# Tuning a nanobody against an HPt domain

The target, an HPt domain-containing protein from an Acidobacteriota bacterium (possibly just one domain of it): MRGRKTLDAQALLATVDGDKEFLRRLVDLFFESCPGYLSEMRDSIARGHREGFCKAAHALKGGLGALHADASFDPALQMERIGREGNLAEAGQLQTVLEQELELLRPALTDLAERGAG

The starting nanobody: QVQLQESGGGSVQPGGSLTLSCAASGYIDDTYFDGWFRQAPGKENEGVAAILADTGITTYADSVKGRFTISRDNAKDTVYLRMNSLKPEDTAIYYCASLRYEGDEPKSRLYWGQGTQVTVSS

Folding the sequences together gives this model.
């Protein structure tokens, strides 16, 4: 465990100027895109398709960086590195770690976007 | 630095149509997310529509679903909002916003346009 934050909520709120409605749309779009990126990465591991793997990992990393989701960003960055220079066969365990971090991220983002009262 | 320029605002009758454009210029980072906001007099800012640059996946406020369409031309780095079946309650200043990131850096920056007025009057 790296000890990184699941979500830097203050940084994210500062990025969106405190607009909870905009934040909700950003969060909705991110999680609507995640299944496609994750699926492309899994399929690319199975087929050895390096370009598709790297492209999907890069896109997911970008979204996680934009959301200030440090704990998920780190494994996504490592996945992108594997896609560029590494052995795709070794990516499966790291994708499991990434998916676990995304499951923690979902309620954190949802709560932040919906806590308009909080 | 990215600069955003809105255009296409104006006055129309109820039921009319307008298309807003937001062209980006200057130093160009990768786009993650573009969106349109609006603020009517005496009301809070509302996110109207948003689009992911790489997939084209979109989302809309419930108040505009079926009437407004967001789209993006990646080659021109321009985002559009096509607004049909306009109603007086759509009257507002419309702002584009663009969430950008630089290469492989773990950070982003939100850029704003200056706003363009849309007025729908009977």
């Amino acid at each position: 465990m790296r000890g990184r934050k699941t979500l830097d909520a203050q940084a994210l709120l500062a990025t969106v100027d405190g607009d909870k409605e905009f934040l909700r749309r950003l969060v909705d779009l991110f999680f609507e895109s995640c299944p496609g990126y994750l699926s492309e990465m899994r399929d690319s591991i199975a087929r050895g398709h390096r370009e598709g793997f790297c492209k999907a990992a890069h896109a997911l990393k970008g979204g996680l960086g934009a959301l200030h989701a440090d704990a998920s960003f780190d494994p996504a960055l490592q996945m992108e590195r594997i896609g560029r220079e590494g052995n795709l066969a070794e990516a499966g365990q790291l994708q499991t770690v990434l998916e676990q971090e995304l499951e923690l991220l979902r309620p954190a983002l949802t709560d932040l976007a919906e806590r308009g009262a909080g | 630095q990215v600069q955003l320029q809105e255009s296409g605002g104006g006055s129309v009758q109820p039921g009319g149509s307008l298309t807003l454009s937001c062209a980006a210029s200057g130093y160009i980072d990768d786009t993650y997310f573009d969106g349109w906001f609006r603020q009517a007099p005496g009301k809070e800012n509302e996110g109207v529509a948003a689009i992911l640059a790489d997939t084209g996946i979109t989302t809309y406020a419930d108040s505009v679903k079926g009437r407004f369409t967001i789209s993006r031309d990646n080659a021109k780095d321009t985002v559009y909002l096509r607004m049909n079946s306009l109603k007086p309650e759509d009257t507002a200043i419309y702002y584009c916003a663009s969430l950008r990131y630089e290469g492989d850096e773990p950070k982003s920056r939100l850029y704003w346009g200056q706003g363009t007025q849309v007025t729908v009057s009977s």

Numbering runs sequentially along each chain, not by an antibody scheme. All structures and effects here are computed, and none has been checked by experiment.

The site is mostly helical. The target's V16, F22, L26 and L29 offer a hydrophobic surface, while G62, G63, G65 and A66 form a stretch with hardly any side-chain bulk. Charged residues such as R25 and K61 lie nearby. Each mutant is compared with the parent sequence, the best design so far.

## Y32G and Y101K

Q: The binder's Y32, in CDR1, packs against the target's L26, G63 and A66, while Y101, in CDR3, grazes H58. What do glycine and lysine do here?

A: They are predicted to weaken binding sharply. The pose shifts, with G32 only brushing the target's G62 and A66, and K101 its F73. Removing the ring at 32 probably leaves a gap.

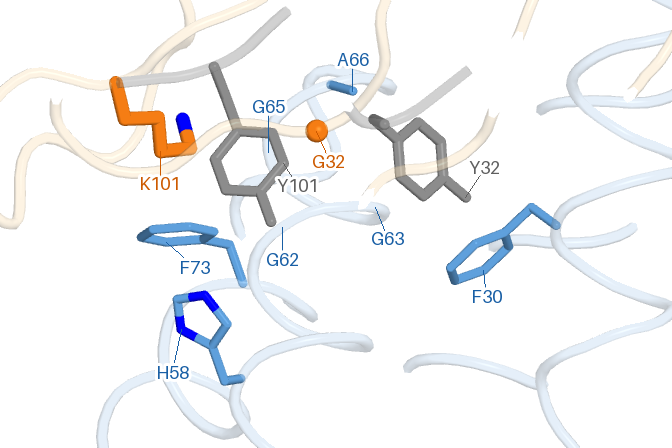
Y32G and Y101K near the target's G63, A66 and F73, with old side chains gray, new ones orange and target residues blue. The close-ups each come from a single predicted structure, whose polar contacts are dashed; the description keeps to bonds found in a majority of the models.

## Y32F and P106R

Q: Suppose Y32 loses only its hydroxyl, and CDR3's P106, resting on the target's F73, becomes arginine?

A: This is a predicted gain, and the mutant becomes the parent sequence. F32 keeps the tyrosine's contacts. R106 packs against the target's G65 and F73 and forms a salt bridge with D74, which may outweigh its closeness to the positive R4.

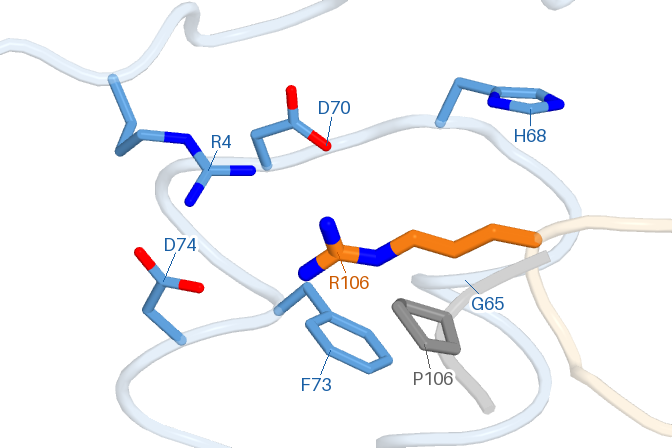
P106R beside the target's R4, F73 and D74.

## L52F, T59I and S108K

Q: In CDR2, L52 touches the target's L29, and T59 its L29 and E32. CDR3's S108 skims T15 and A66. Is there room to enlarge all three?

A: The mutant is far less likely to bind, by the model. It finds no reliable pose, so contacts cannot tell us why.

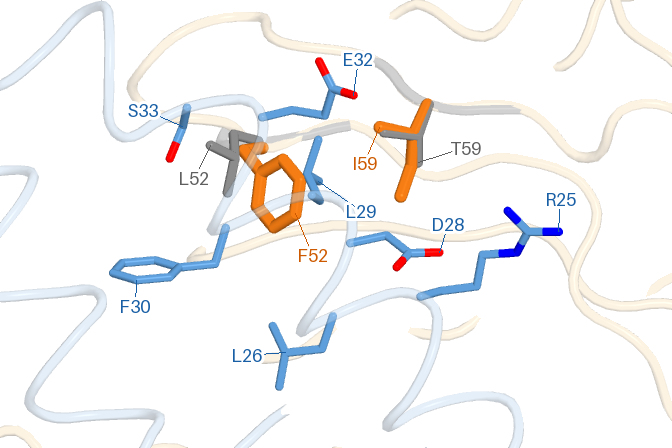
T59I and L52F laid onto the parent's pose, around the target's L29 and E32.

## D54P, R106E and L110G

Q: CDR2's D54 hydrogen-bonds to the target's Y37, R106 pairs with its D74, and CDR3's L110 covers V16 and F22. How does this trio of swaps fare?

A: It is predicted to be very damaging. P54 cannot make the hydrogen bond, E106 keeps F73 but loses the salt bridge, and G110 has no side chain to pack. Each could contribute.

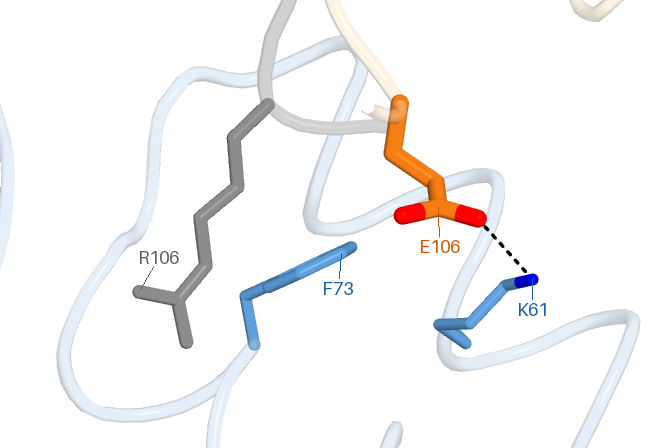
R106E near the target's K61 and F73, with the parent laid onto the new pose.

## F33N and I57G

Q: CDR1's F33 lies against the target's F22, R25, L26 and L29, and CDR2's I57 against L29 and S33. What if both shrink?

A: A large predicted loss follows. N33 merely grazes the target's L26, and G57 its L29. Polar asparagine may suit this greasy patch poorly, though the stripped side chain at 57 could matter as much.

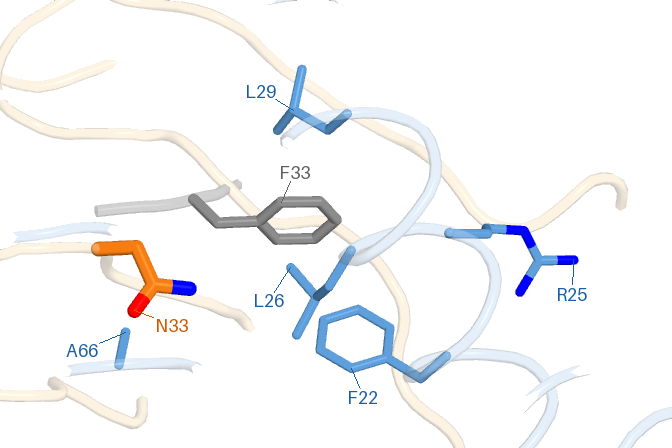
F33N facing the target's F22, L26 and L29.

## F33A and Y101W

Q: Now F33 becomes alanine, while Y101, which packs on the target's G62 and hydrogen-bonds to its backbone, becomes tryptophan. What happens?

A: The pair is predicted to strengthen binding and is carried forward. A33 makes little contact, but the binder's A50 now meets the target's R25 and L29. W101 spans G62 and A66, where a broad ring can plausibly lie close to the helix. Whichever swap drives the gain, the ring at 33 is dispensable here.

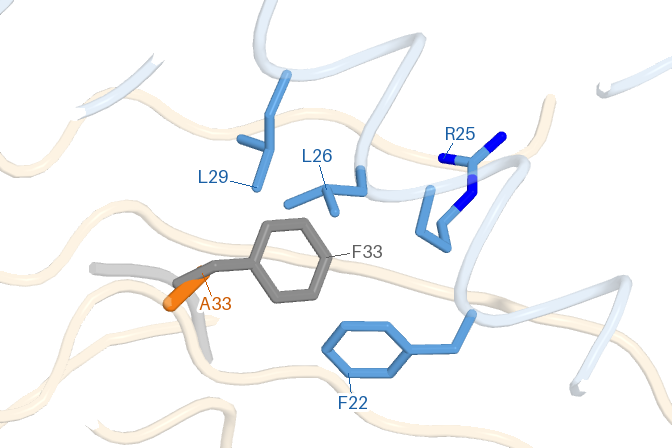
F33A by the target's F22, L26 and L29.

## I28T and I57L

Q: CDR1's I28 has no steady contact, and I57 now touches the target's E32, S33 and Y37. Do threonine and leucine make a difference?

A: They are predicted to destabilize the complex greatly. T28 stays off the target, and L57 keeps E32 and S33 but not Y37. Such small contact changes don't explain the drop.

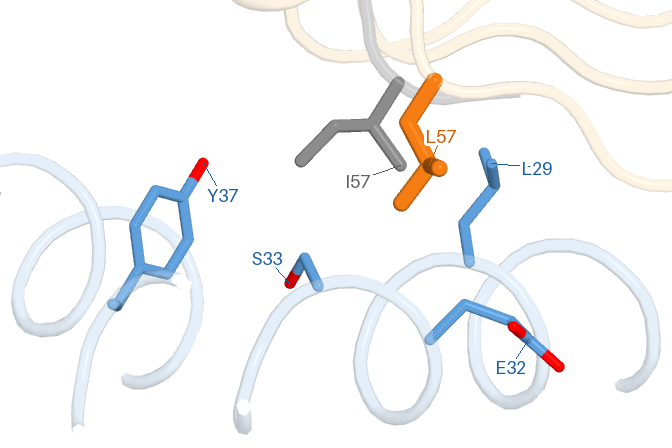
I57L alongside the target's E32, S33 and Y37.

## T59D and S108F

Q: T59 sits against the target's D28, L29 and E32, and S108 hardly reaches T15. How do an acid and a ring compare?

A: They are predicted to be tolerated, with no real change, so the parent sequence stays. D59 forms a salt bridge with the target's R25 but lies near the negative D28 and E32, and these effects may cancel. F108 packs on G65 and A66, while the binder's W101 loses A66.

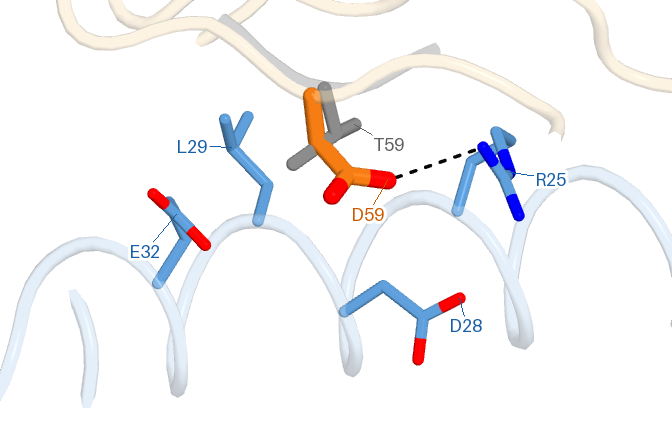
T59D among the target's R25, D28 and E32.

## F32P and T59L

Q: What about proline for F32, which covers the target's L26, G63 and A66, and leucine for T59, beside D28, L29 and E32?

A: Binding is predicted to weaken greatly, and no pose can be trusted. Proline removes the ring and may distort CDR1, but there are no contacts to check this against.

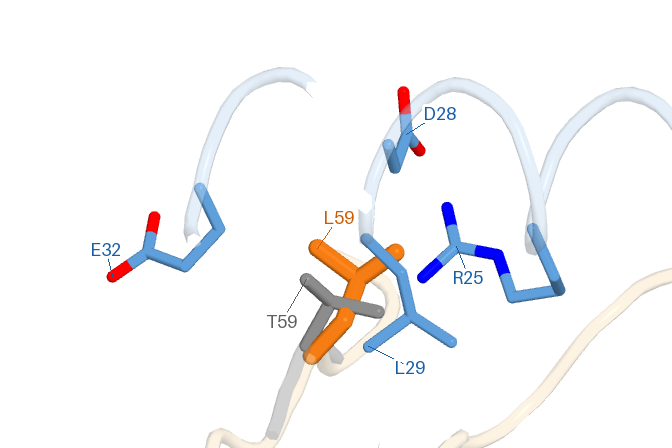
T59L laid onto the parent's pose, near the target's D28, L29 and E32.

## D29S, I57L and E102D

Q: I57, against the target's E32, S33 and Y37, again becomes leucine. Do swaps at CDR1's D29 and CDR3's E102, neither in steady contact, alter the result?

A: The predicted loss is again large. S29 and D102 stay off the target, L57 misses Y37, and the framework's F37 loses the target's E21 and R25. The cause remains unclear.

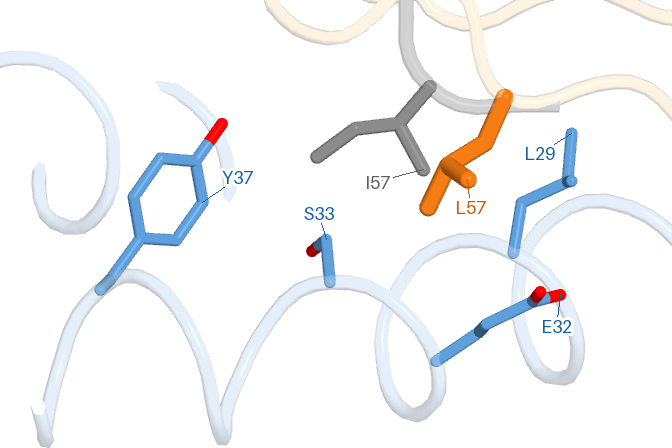
I57L near the target's L29, S33 and Y37.

## L52M and W101V

Q: L52 rests on the target's L29, and W101 on its G62 and A66. Can methionine and valine stand in?

A: By the model, this mutant is much less likely to bind. M52 still reaches L29, whereas V101 loses steady contact, making the missing ring the likelier culprit.

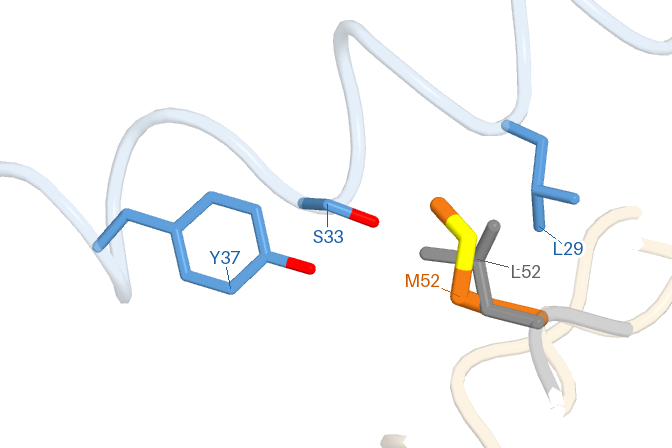
L52M next to the target's L29.

## W101G and L110I

Q: What if W101, on the target's G62 and A66, becomes glycine, and L110, on V16 and F22, becomes isoleucine?

A: The swaps are predicted to weaken binding. I110 keeps the leucine's partners, but G101 makes no steady contact, again pointing to the ring. The binder's E105 picks up the target's G62 and G65, perhaps softening the loss.

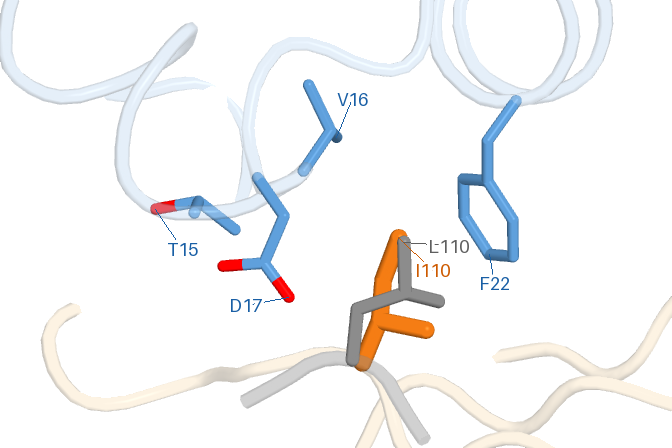
L110I against the target's V16 and F22.

## S108G and L110H

Q: S108 brushes the target's T15, and L110 packs on V16 and F22. How do glycine and histidine fare?

A: The model predicts heavy damage. The pose shifts, G108 makes only glancing contacts, and H110 trades V16 and F22 for T15. A polar ring is probably a poor match for that hydrophobic pair.

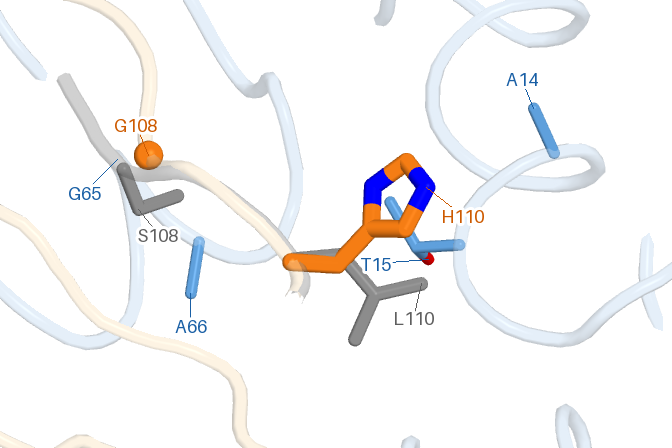
L110H and S108G near the target's T15 and A66, with the parent laid onto the new pose.

## A50V, I57L and R109Y

Q: CDR2's A50 touches the target's R25 and L29, I57 touches E32, S33 and Y37, and CDR3's R109 has no steady partner. What does changing them together do?

A: It is predicted to stabilize the complex, giving a new parent sequence. V50 additionally reaches the target's F22, plausibly filling hydrophobic space. L57 keeps E32 and S33, and Y109 stays off the target. The pose shifts, with the binder's F32 leaving L26 for F30 and L67. Since I57L also appears in two weaker mutants, its companions seem to matter.

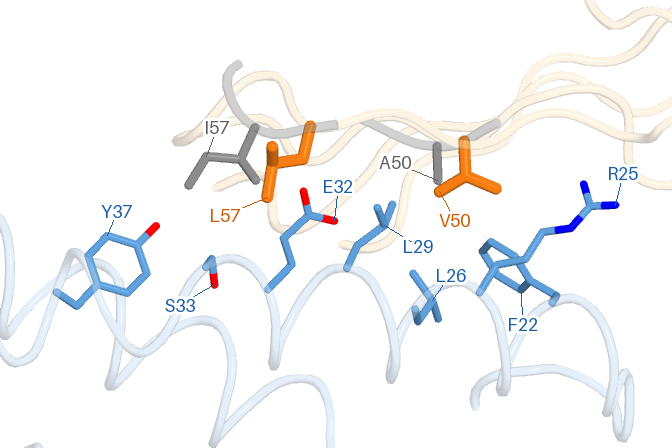
I57L and A50V along the target's F22, L29 and S33.

## L52G and S108K

Q: L52 packs on the target's L29. S108 now hydrogen-bonds to H68 and the backbone of A66. What do glycine and lysine bring?

A: They bring a steep predicted loss. G52 scarcely meets L29, and K108 packs on T15 and A66 without the serine's hydrogen bonds. R106 also loses its bridge to the target's D74, so the harm may be spread across both loops.

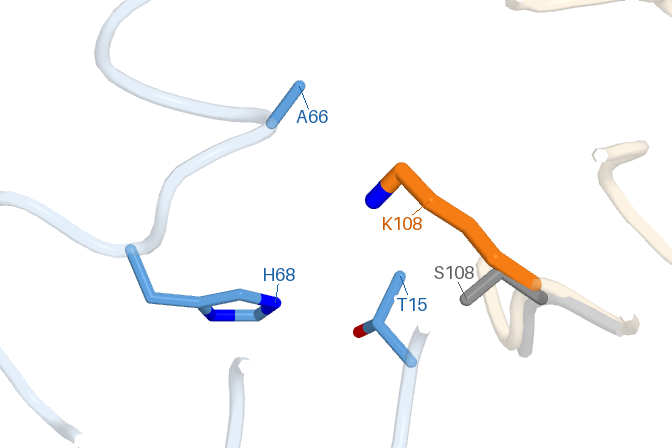
S108K by the target's T15, A66 and H68, with the parent laid onto the new pose.

## V50A, L52S and L110M

Q: V50 contacts the target's F22, R25 and L29, L52 its L29, and L110 its V16 and F22. How does the complex take these swaps?

A: It is predicted to be strongly destabilized. A50 keeps only R25, S52 barely reaches L29, and M110 loses V16. Thinner hydrophobic packing is the likely reason.

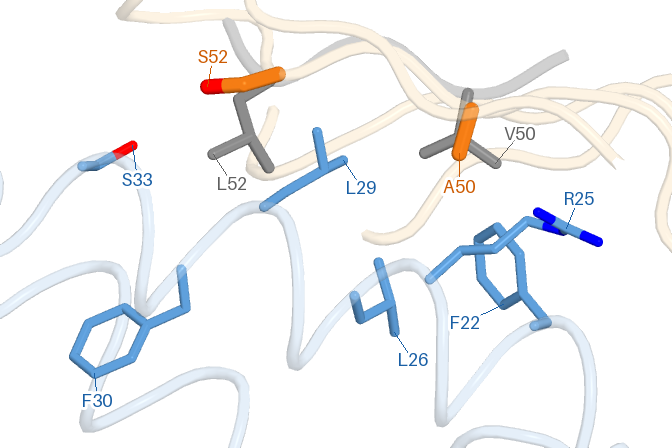
V50A and L52S opposite the target's F22, R25 and L29.

## R106K and S108T

Q: R106 forms salt bridges with the target's D70 and D74 and packs on F73. S108 hydrogen-bonds to A66 and H68. Are their close chemical relatives equivalent?

A: The swaps are predicted to weaken binding severely. K106 and T108 still pack on F73 and A66, respectively, but those polar bonds vanish. Arginine's forked tip and serine's unbranched shape may provide geometry their relatives cannot.

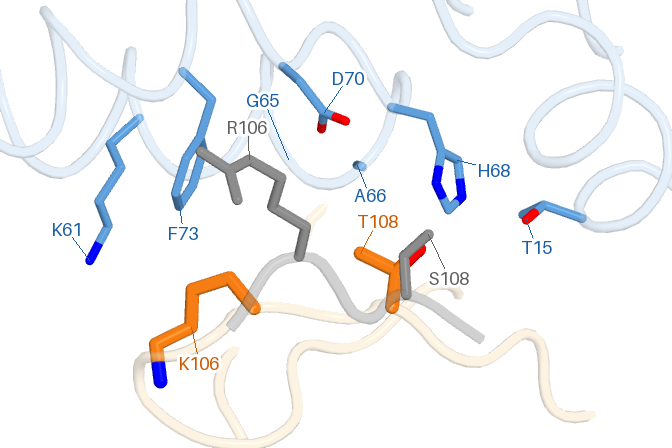
R106K and S108T near the target's A66, H68, D70 and F73.

## L52F, G103Y and D104N

Q: L52 sits on the target's L29. In CDR3, G103 grazes F73, and D104 pairs with K61 while lying near E80. What follows from two added rings and a removed charge?

A: The mutant is far less likely to bind, by the model. It docks differently, with F52 on the target's L26 and A66, and neither Y103 nor N104 in steady contact. Crowding at 52 or the lost salt bridge could be responsible.

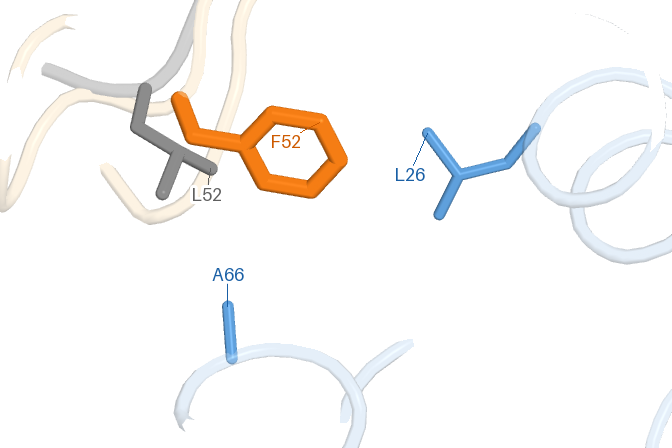
L52F by the target's L26 and A66, with the parent laid onto the new pose.

## What this target wants

The best design carries Y32F, F33A, A50V, I57L, Y101W, P106R and R109Y. It has a confidently modelled interface and is predicted to bind far better than the start.

Its sequence: QVQLQESGGGSVQPGGSLTLSCAASGYIDDTFADGWFRQAPGKENEGVAVILADTGLTTYADSVKGRFTISRDNAKDTVYLRMNSLKPEDTAIYYCASLRWEGDERKSYLYWGQGTQVTVSS

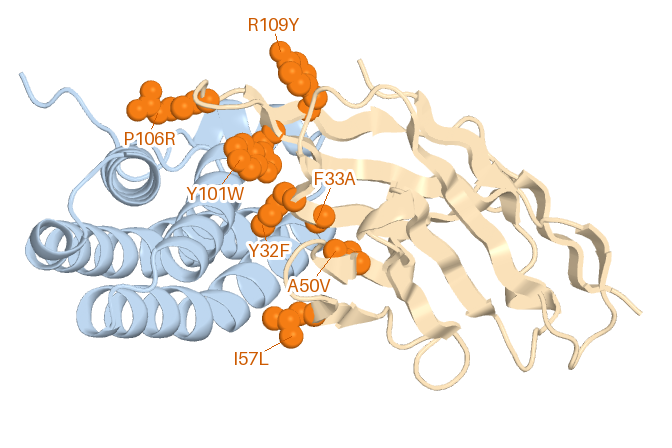
The final complex, with the target pale blue, the binder pale orange and side chains that differ from the start as orange spheres.

Because the swaps come in groups, each position's role is an inference. The predictions favor aliphatic side chains over the target's V16, F22 and L29, supplied by the binder's V50, L52 and L110, with alanine sufficing at 33. They favor aromatic rings at 32 and 101, against the target's small G62, G63 and A66.

Around that core, they favor arginine at 106 for the target's D70 and D74, and serine at 108 for H68 and the A66 backbone. The binder's D54 and D104 are worth keeping as partners for the target's Y37 and K61.

They argue against removing the rings at 32 or 101, replacing L52, or putting glycine or histidine at 110. Even conservative swaps deserve caution when a salt bridge or hydrogen bond is at stake.